Side-chain changes in a minibinder against a Micromonospora DUF2188 protein

The starting design was a 78-residue helical minibinder that lay with its first and third helices across the strands and loops of its target, a DUF2188 domain-containing protein from Micromonospora. Every structure and outcome described here was computed, and nothing was measured in the laboratory.

Target sequence: MAGKAKPVHVVPRDGEWAVVREGNQRASSLHPTQAEAERVGRPAARADQAEFYLHGTDGRIRKRDSYGNDPNPPRDKR

Starting binder sequence: ESPYEIFIRNYNRLQRRALKKAKEEGLTDKMKETIKELAKEAGIPEEKVETTANIIAMMLPTLLAKGIDPEDLPDDEQ

Predicted starting complex, target first:
């Protein structure tokens, strides 16, 4: 079965921060700060054992945490 | 270099190229297809191509409004 958990992103959007689940066309929620969006998005990713991506104001990925069942790489456990 | 670091580097390069295209062509429905083609060249896994393109397309209006110039993005460090 290909039931991969969908990653959660926190991305900048129009002066706010959006929590976006991959596969969805719309943000799940909007928050006034990156920290507040992270507080919502990170538990969602953890509950689904999915990846979590935190983006900077320039759109670049700044931080990744993996809550999935990564089979092997020593560095993936961070 | 971990698979995470490779993916993030390829993602950030893809975002930079997508921003260039958006400045040249505008934000149209064809933009997602253009981003998908760029993603395949950048080594984004086929199963992630569509969702990655959606995430980038969602940020593009914000990045353009902020005046982010793709030539000024710091891909390595500052």
């Amino acid at each position: 079965m290909a039931g991969k958990a969908k990653p959660v992103h926190v991305v900048p959007r129009d002066g706010e921060w959006a929590v976006v689940r991959e596969g969805n066309q719309r943000a799940s929620s909007l928050h006034p700060t990156q920290a507040e969006a992270e507080r919502v998005g990170r538990p969602a990713a953890r509950a689904d054992q999915a990846e979590f991506y935190l983006h900077g104001t320039d759109g670049r990925i700044r931080k990744r945490d993996s809550y999935g069942n990564d089979p092997n790489p020593p560095r993936d456990k961070r | 270099e971990s698979p995470y670091e490779i993916f993030i580097r390829n993602y950030n390069r893809l975002q930079r190229r997508a921003l260039k295209k958006a400045k040249e062509e505008g934000l149209t429905d064809k933009m997602k297809e253009t981003i998908k083609e760029l993603a395949k060249e950048a080594g984004i896994p086929e199963e992630k191509v569509e969702t990655t393109a959606n995430i980038i397309a969602m940020m593009l209006p914000t990045l353009l409004a902020k005046g982010i110039d793709p030539e000024d993005l710091p891909d390595d460090e500052q």

On binder helix 1, Tyr4, Phe7, Ile8 and Tyr11 covered target Tyr53, His55, Ile61 and Arg64, while Asn12 and Gln15 hydrogen-bonded to the backbone of the target loop running from Asp58 to Ile61. Helix 3 stretched from Lys48, paired with target Glu22 and Glu51, to Leu63, beside target Asp58. Each variant was compared with its parent, the best design up to that point.

The change p.Tyr4Asp left the score about level. In the parent, this helix 1 tyrosine lay against target Arg64. Aspartate kept that contact and added a salt bridge to the arginine, but trading a ring for a charge pair brought no net advantage, and Tyr4 stayed.

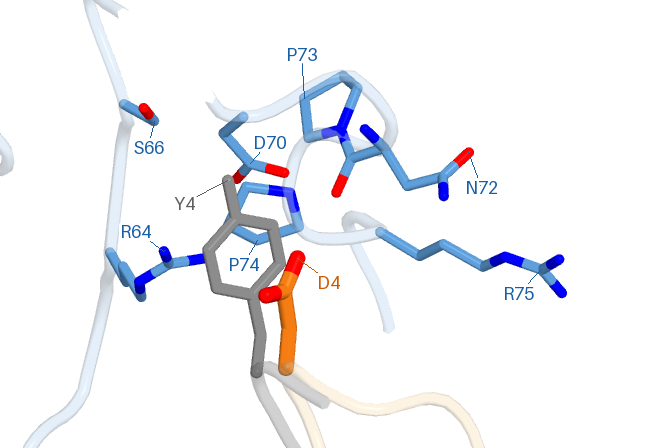
The p.Tyr4Asp site, with the old side chain in gray, the new one in orange and target residues, including Arg64 and Asp70, in blue. Here and below, any dashes link polar atoms that lie close in one sampled model; a bond that most other predictions lack is treated as absent in the text.

The variant p.Tyr4Trp/p.Lys32Glu was also on a par with the parent. The larger tryptophan reached beyond target Arg64 to the target's Glu51 and Pro74 and hydrogen-bonded to its Asp70. On helix 2, glutamate gave up the hydrogen bond from Lys32 to target Gln25, which binder Asn54 now engaged. Gain and loss may have cancelled, or neither may have mattered.

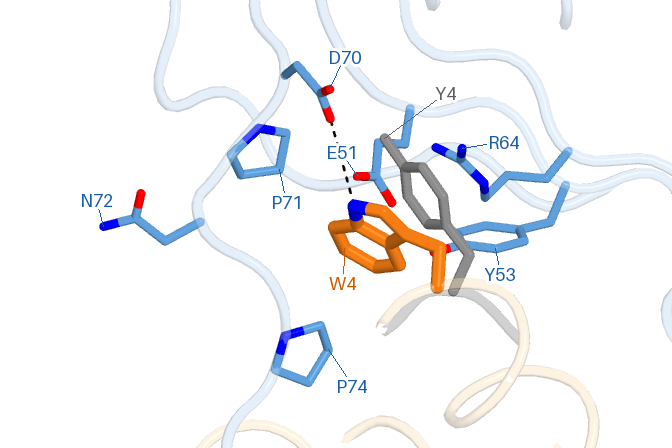
The p.Tyr4Trp change beside target Glu51, Arg64, Asp70 and Pro74.

With p.Phe7Val, the score hardly moved. The phenylalanine on helix 1 had rested against target Tyr53, which the shorter valine only grazed. This suggested that the contact between the two rings was dispensable in the starting design.

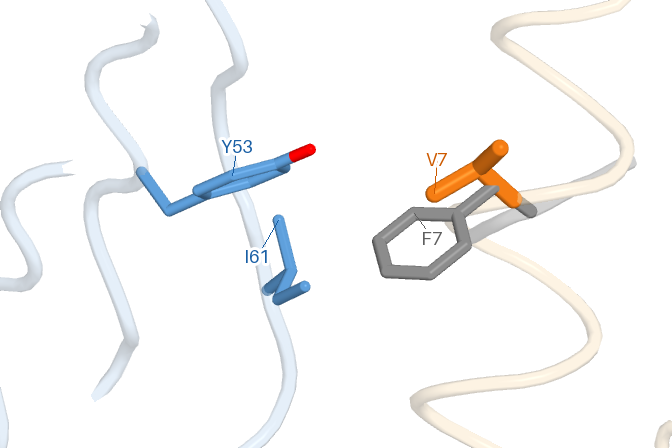
The p.Phe7Val change with target Tyr53 and Ile61.

The double change p.Ile8Val/p.Ile55Val scored much like the parent. On helix 1, residue 8 kept target Ile61 and exchanged target Arg64 for Tyr53. On helix 3, residue 55 kept target His9 but lost target Val20. Valine is one carbon smaller than isoleucine and likewise branches at the beta carbon, next to the backbone, which may explain the tolerance.

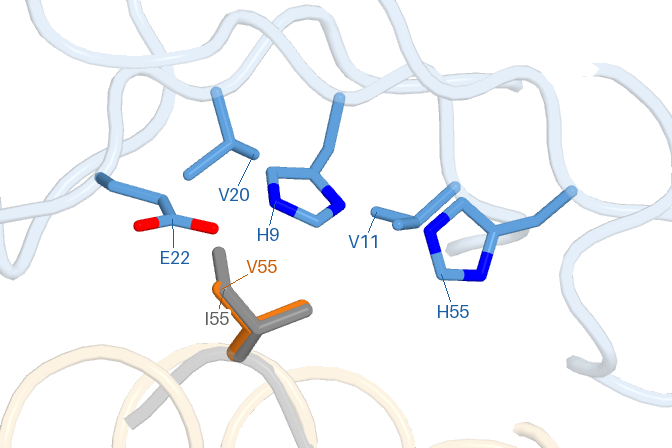
The p.Ile55Val change of this pair, among target His9, Val11 and Val20.

Neither superior nor inferior by the score, p.Thr62Lys left the parent in place. The helix 3 threonine had touched target Arg13 and hydrogen-bonded to the backbone of target Asp14. Lysine extended along target Pro12, Arg13 and Gly15 and bonded to the backbone of Glu16 instead, apparently an equivalent hold on the same turn.

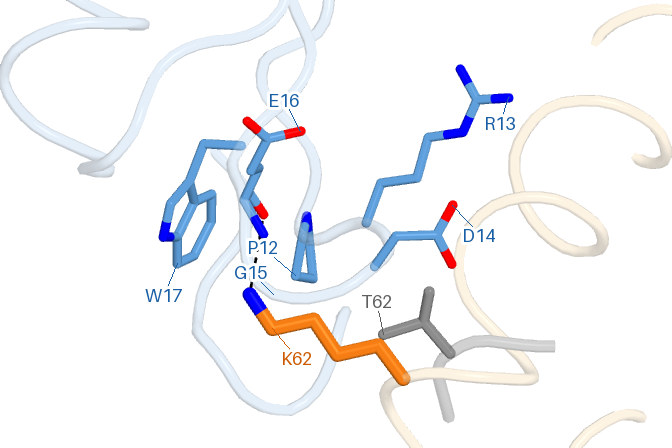
The p.Thr62Lys change along target residues Pro12 to Trp17.

The variant p.Asn12Phe/p.Thr51His was inferior by the score. Phenylalanine on helix 1 could lean on target Ile61 but had no polar group to replace the asparagine's bond to that residue's backbone. On helix 3, histidine stayed against target Glu22 but hydrogen-bonded to target His9 in its place. Other contacts shifted both ways, with binder Phe7 and Ile8 losing target Tyr53 and Ile61, respectively. The missing backbone bond was a plausible cost, though the two changes could not be separated.

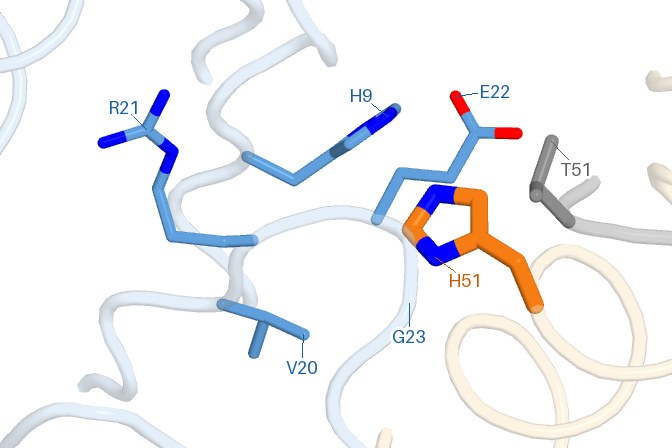
The p.Thr51His change near target His9, Glu22 and Gly23.

For p.Leu63Thr, the result was essentially a tie. Both side chains on helix 3 touched target Asp58, so this contact did not seem to need a large hydrophobic residue. A hydrogen bond also appeared between binder Tyr11 and target His55, without evident benefit.

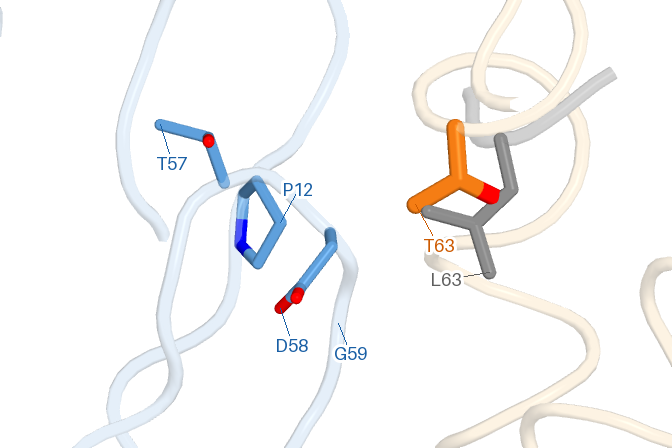
The p.Leu63Thr change with target Pro12, Thr57, Asp58 and Gly59.

Made alone, p.Ile55Val again roughly matched the parent. Valine held on to target His9 and fell short of target Val20, as it had in the double variant. The extra reach of isoleucine appeared to count for little, and the starting design remained the parent.

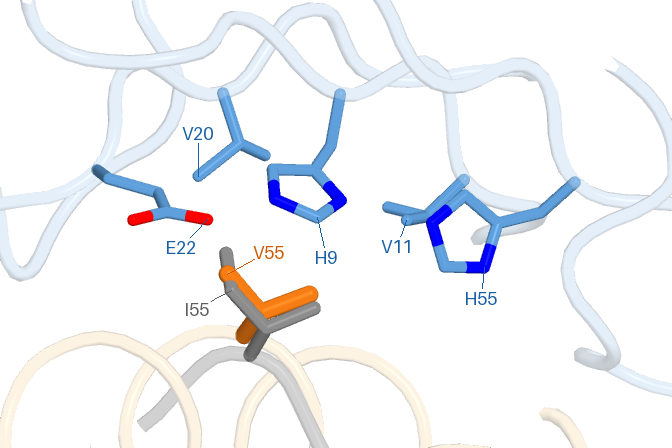
The single change p.Ile55Val with target His9, Val11, Val20, Glu22 and His55.

The change p.Gln15Val was superior by the score and was carried forward. Glutamine on helix 1 had hydrogen-bonded to the backbone of target Asp58 and touched target Gly59. Valine gave up the bond and settled against target Gly59 and Arg60. A compact side chain may suit this loop better than a long, flexible one. Binder Tyr11 also bonded to target His55, but that same bond had brought no gain with p.Leu63Thr.

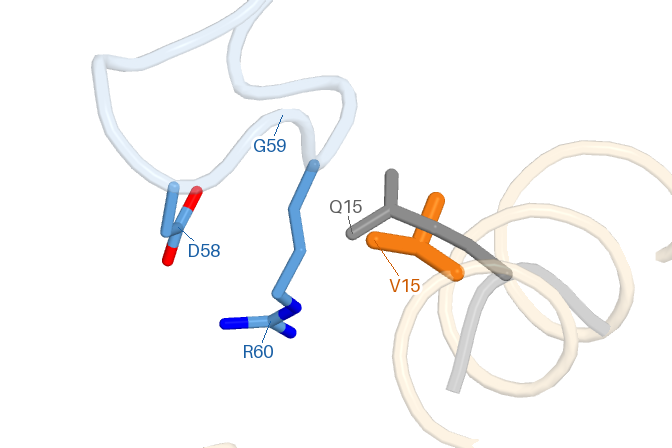
The p.Gln15Val change facing target Asp58, Gly59 and Arg60.

Against this new parent, p.Phe7Leu/p.Ile8Tyr was far inferior by the score. Leu7 only brushed target Tyr53 and Glu22, while Tyr8 kept target Ile61 and Arg64 but lost the Tyr53 contact that Ile8 made in this parent. Binder Tyr11 and Thr51 also lost hydrogen bonds to target His55 and the Gly23 backbone, respectively. Since shrinking residue 7 had been tolerated earlier, the bulky tyrosine was the likelier cause, although it was not tested alone.

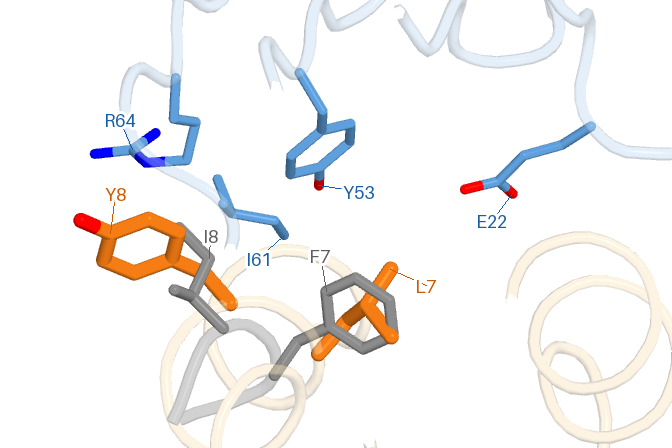
The p.Phe7Leu/p.Ile8Tyr pair with target Glu22, Tyr53, Ile61 and Arg64.

By the score, p.Val15Asn/p.Met59Gln was superior, and it became the parent. Asparagine restored the bond to the target Asp58 backbone, using a shorter side chain than the original glutamine. On helix 3, methionine had lain against target Val11, Pro12 and Gly59. Glutamine let go of Val11, kept the other two, and hydrogen-bonded to target His55 and the Gly59 backbone. Both amides thus found polar partners that their hydrophobic predecessors could not satisfy, a likely reason for the gain, though neither could be credited alone.

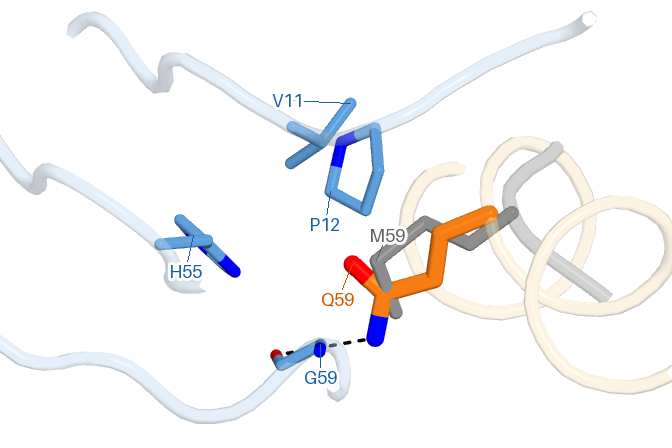
The p.Met59Gln change among target Val11, Pro12, His55 and Gly59.

The change p.Asn12Asp proved inferior by the score. Asparagine had rested on target Arg60 and bonded to the backbone of target Ile61, whereas aspartate lost the bond and scarcely reached the arginine, despite their opposite charges. Binder Tyr4 also lost contacts, while Tyr11 gained some. Aspartate resembles asparagine in shape but, like the phenylalanine tried earlier, has no side-chain hydrogen-bond donor, which is probably what this position needed.

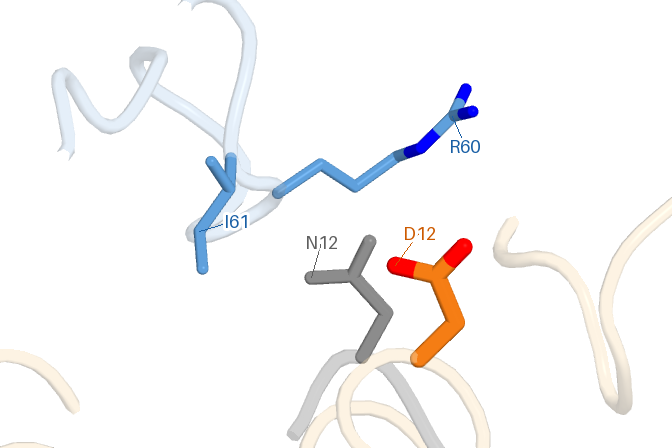
The p.Asn12Asp change beside target Arg60 and Ile61.

The variant p.Gln59Arg/p.Pro74Glu was inferior by a wide margin. Arginine kept the bond to the target Gly59 backbone and touched target Val11, but lost the bond to target His55 and the packing against target Pro12 and Gly59. In the binder's C-terminal loop, Pro74 had lain against target Arg60, and glutamate found no lasting partner. Arginine may have been too long for its site, or removing proline may have loosened the loop, or both.

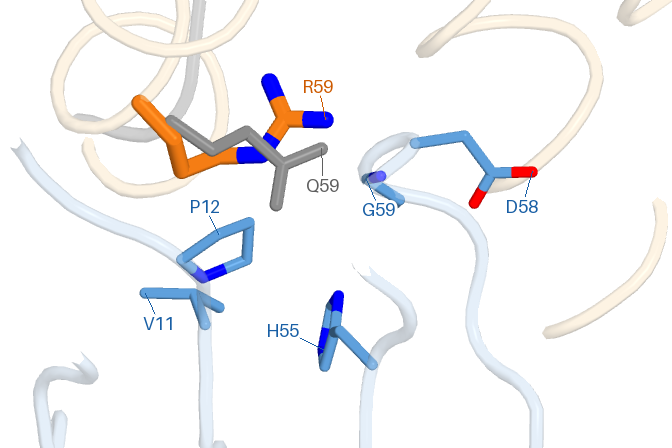
The p.Gln59Arg change with target Val11, Pro12, His55, Asp58 and Gly59.

With p.Ile8Leu, the design was far inferior by the score. Leucine touched target Tyr53, Ile61 and Arg64 just as isoleucine had, so its own contacts did not explain the drop. Elsewhere, binder Tyr4 left target Asp70, and Thr51 lost its bond to the target Gly23 backbone. A preference for beta branching would fit all the variants at position 8, since valine was tolerated and designs with leucine or tyrosine fared badly.

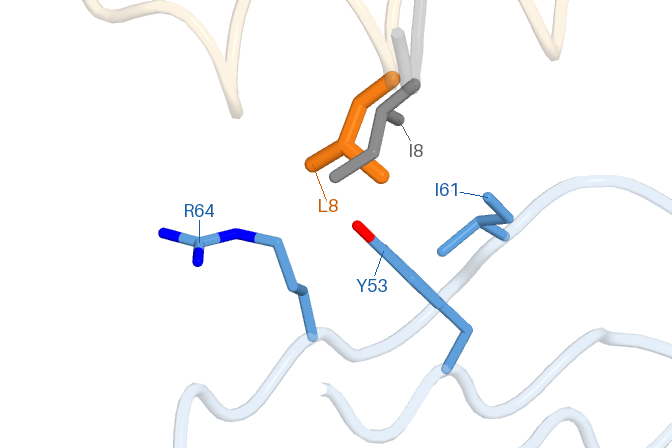
The p.Ile8Leu change against target Tyr53, Ile61 and Arg64.

The score placed p.Lys48Leu as inferior to the parent. The helix 3 lysine had formed a salt bridge with target Glu22, which the uncharged leucine barely reached, and nearby binder Thr51 again lost its bond to target Gly23. A positive charge seemed useful opposite this acidic residue.

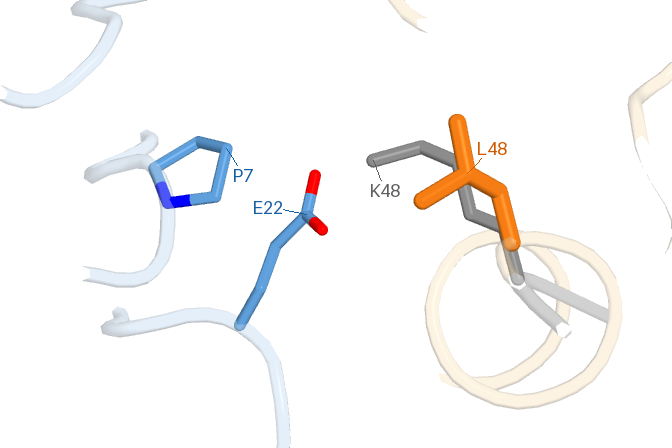
The p.Lys48Leu change near target Pro7 and Glu22.

The variant p.Phe7Glu was also inferior by the score. Glutamate replaced ring packing with a hydrogen bond to target Tyr53. Binder Ile8 lost its contact with that tyrosine, and binder Tyr4 and Thr51 lost target Glu51 and Gly23, respectively, although helix 3 gained some packing. Given the earlier tolerance of valine, the cost probably came from placing a charge in a largely hydrophobic patch more than from removing the ring.

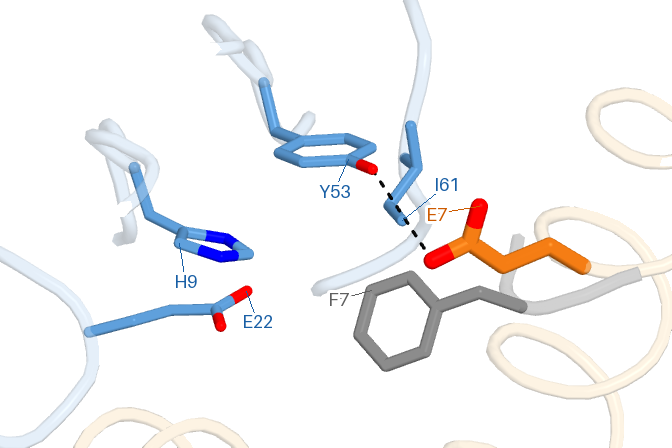
The p.Phe7Glu change with target His9, Glu22, Tyr53 and Ile61.

The best design overall carried p.Gln15Asn/p.Met59Gln relative to the start, with position 15 having passed through valine. It was far superior to the starting design by the score, and its interface was predicted with confidence.

Final binder sequence: ESPYEIFIRNYNRLNRRALKKAKEEGLTDKMKETIKELAKEAGIPEEKVETTANIIAMQLPTLLAKGIDPEDLPDDEQ

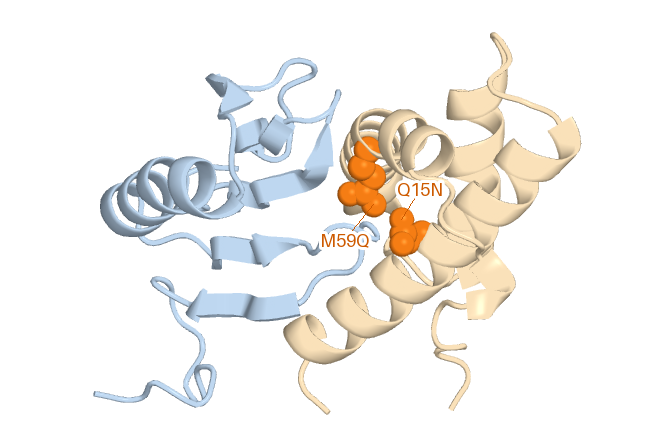
The whole final complex, with the target in pale blue, the binder in pale orange and the side chains that differ from the start as orange spheres.

Taken together, the predictions favored a binder that met the backbone of the target's Asp58 to Ile61 loop with neutral amides: Asn12, Asn15 and Gln59, the last also reaching target His55. Position 15 seemed to prefer a short side chain, since valine outscored glutamine even without a hydrogen bond. Beside this polar network, the predictions favored a beta-branched hydrophobic residue at binder position 8 against target Tyr53, Ile61 and Arg64, a nonpolar neighbor at position 7, and lysine at position 48 opposite target Glu22.

Binder positions 4, 32, 55, 62 and 63 tolerated the changes tried in the starting design, and extra contacts there brought no gain. The predictions argued against acidic residues at positions 7 and 12 and leucine at positions 8 and 48. They also disfavored the pairs Phe12 with His51, Leu7 with Tyr8, and Arg59 with Glu74. For predicted binding to this target, side-chain shape and well-placed hydrogen-bond donors appeared to matter more than added bulk.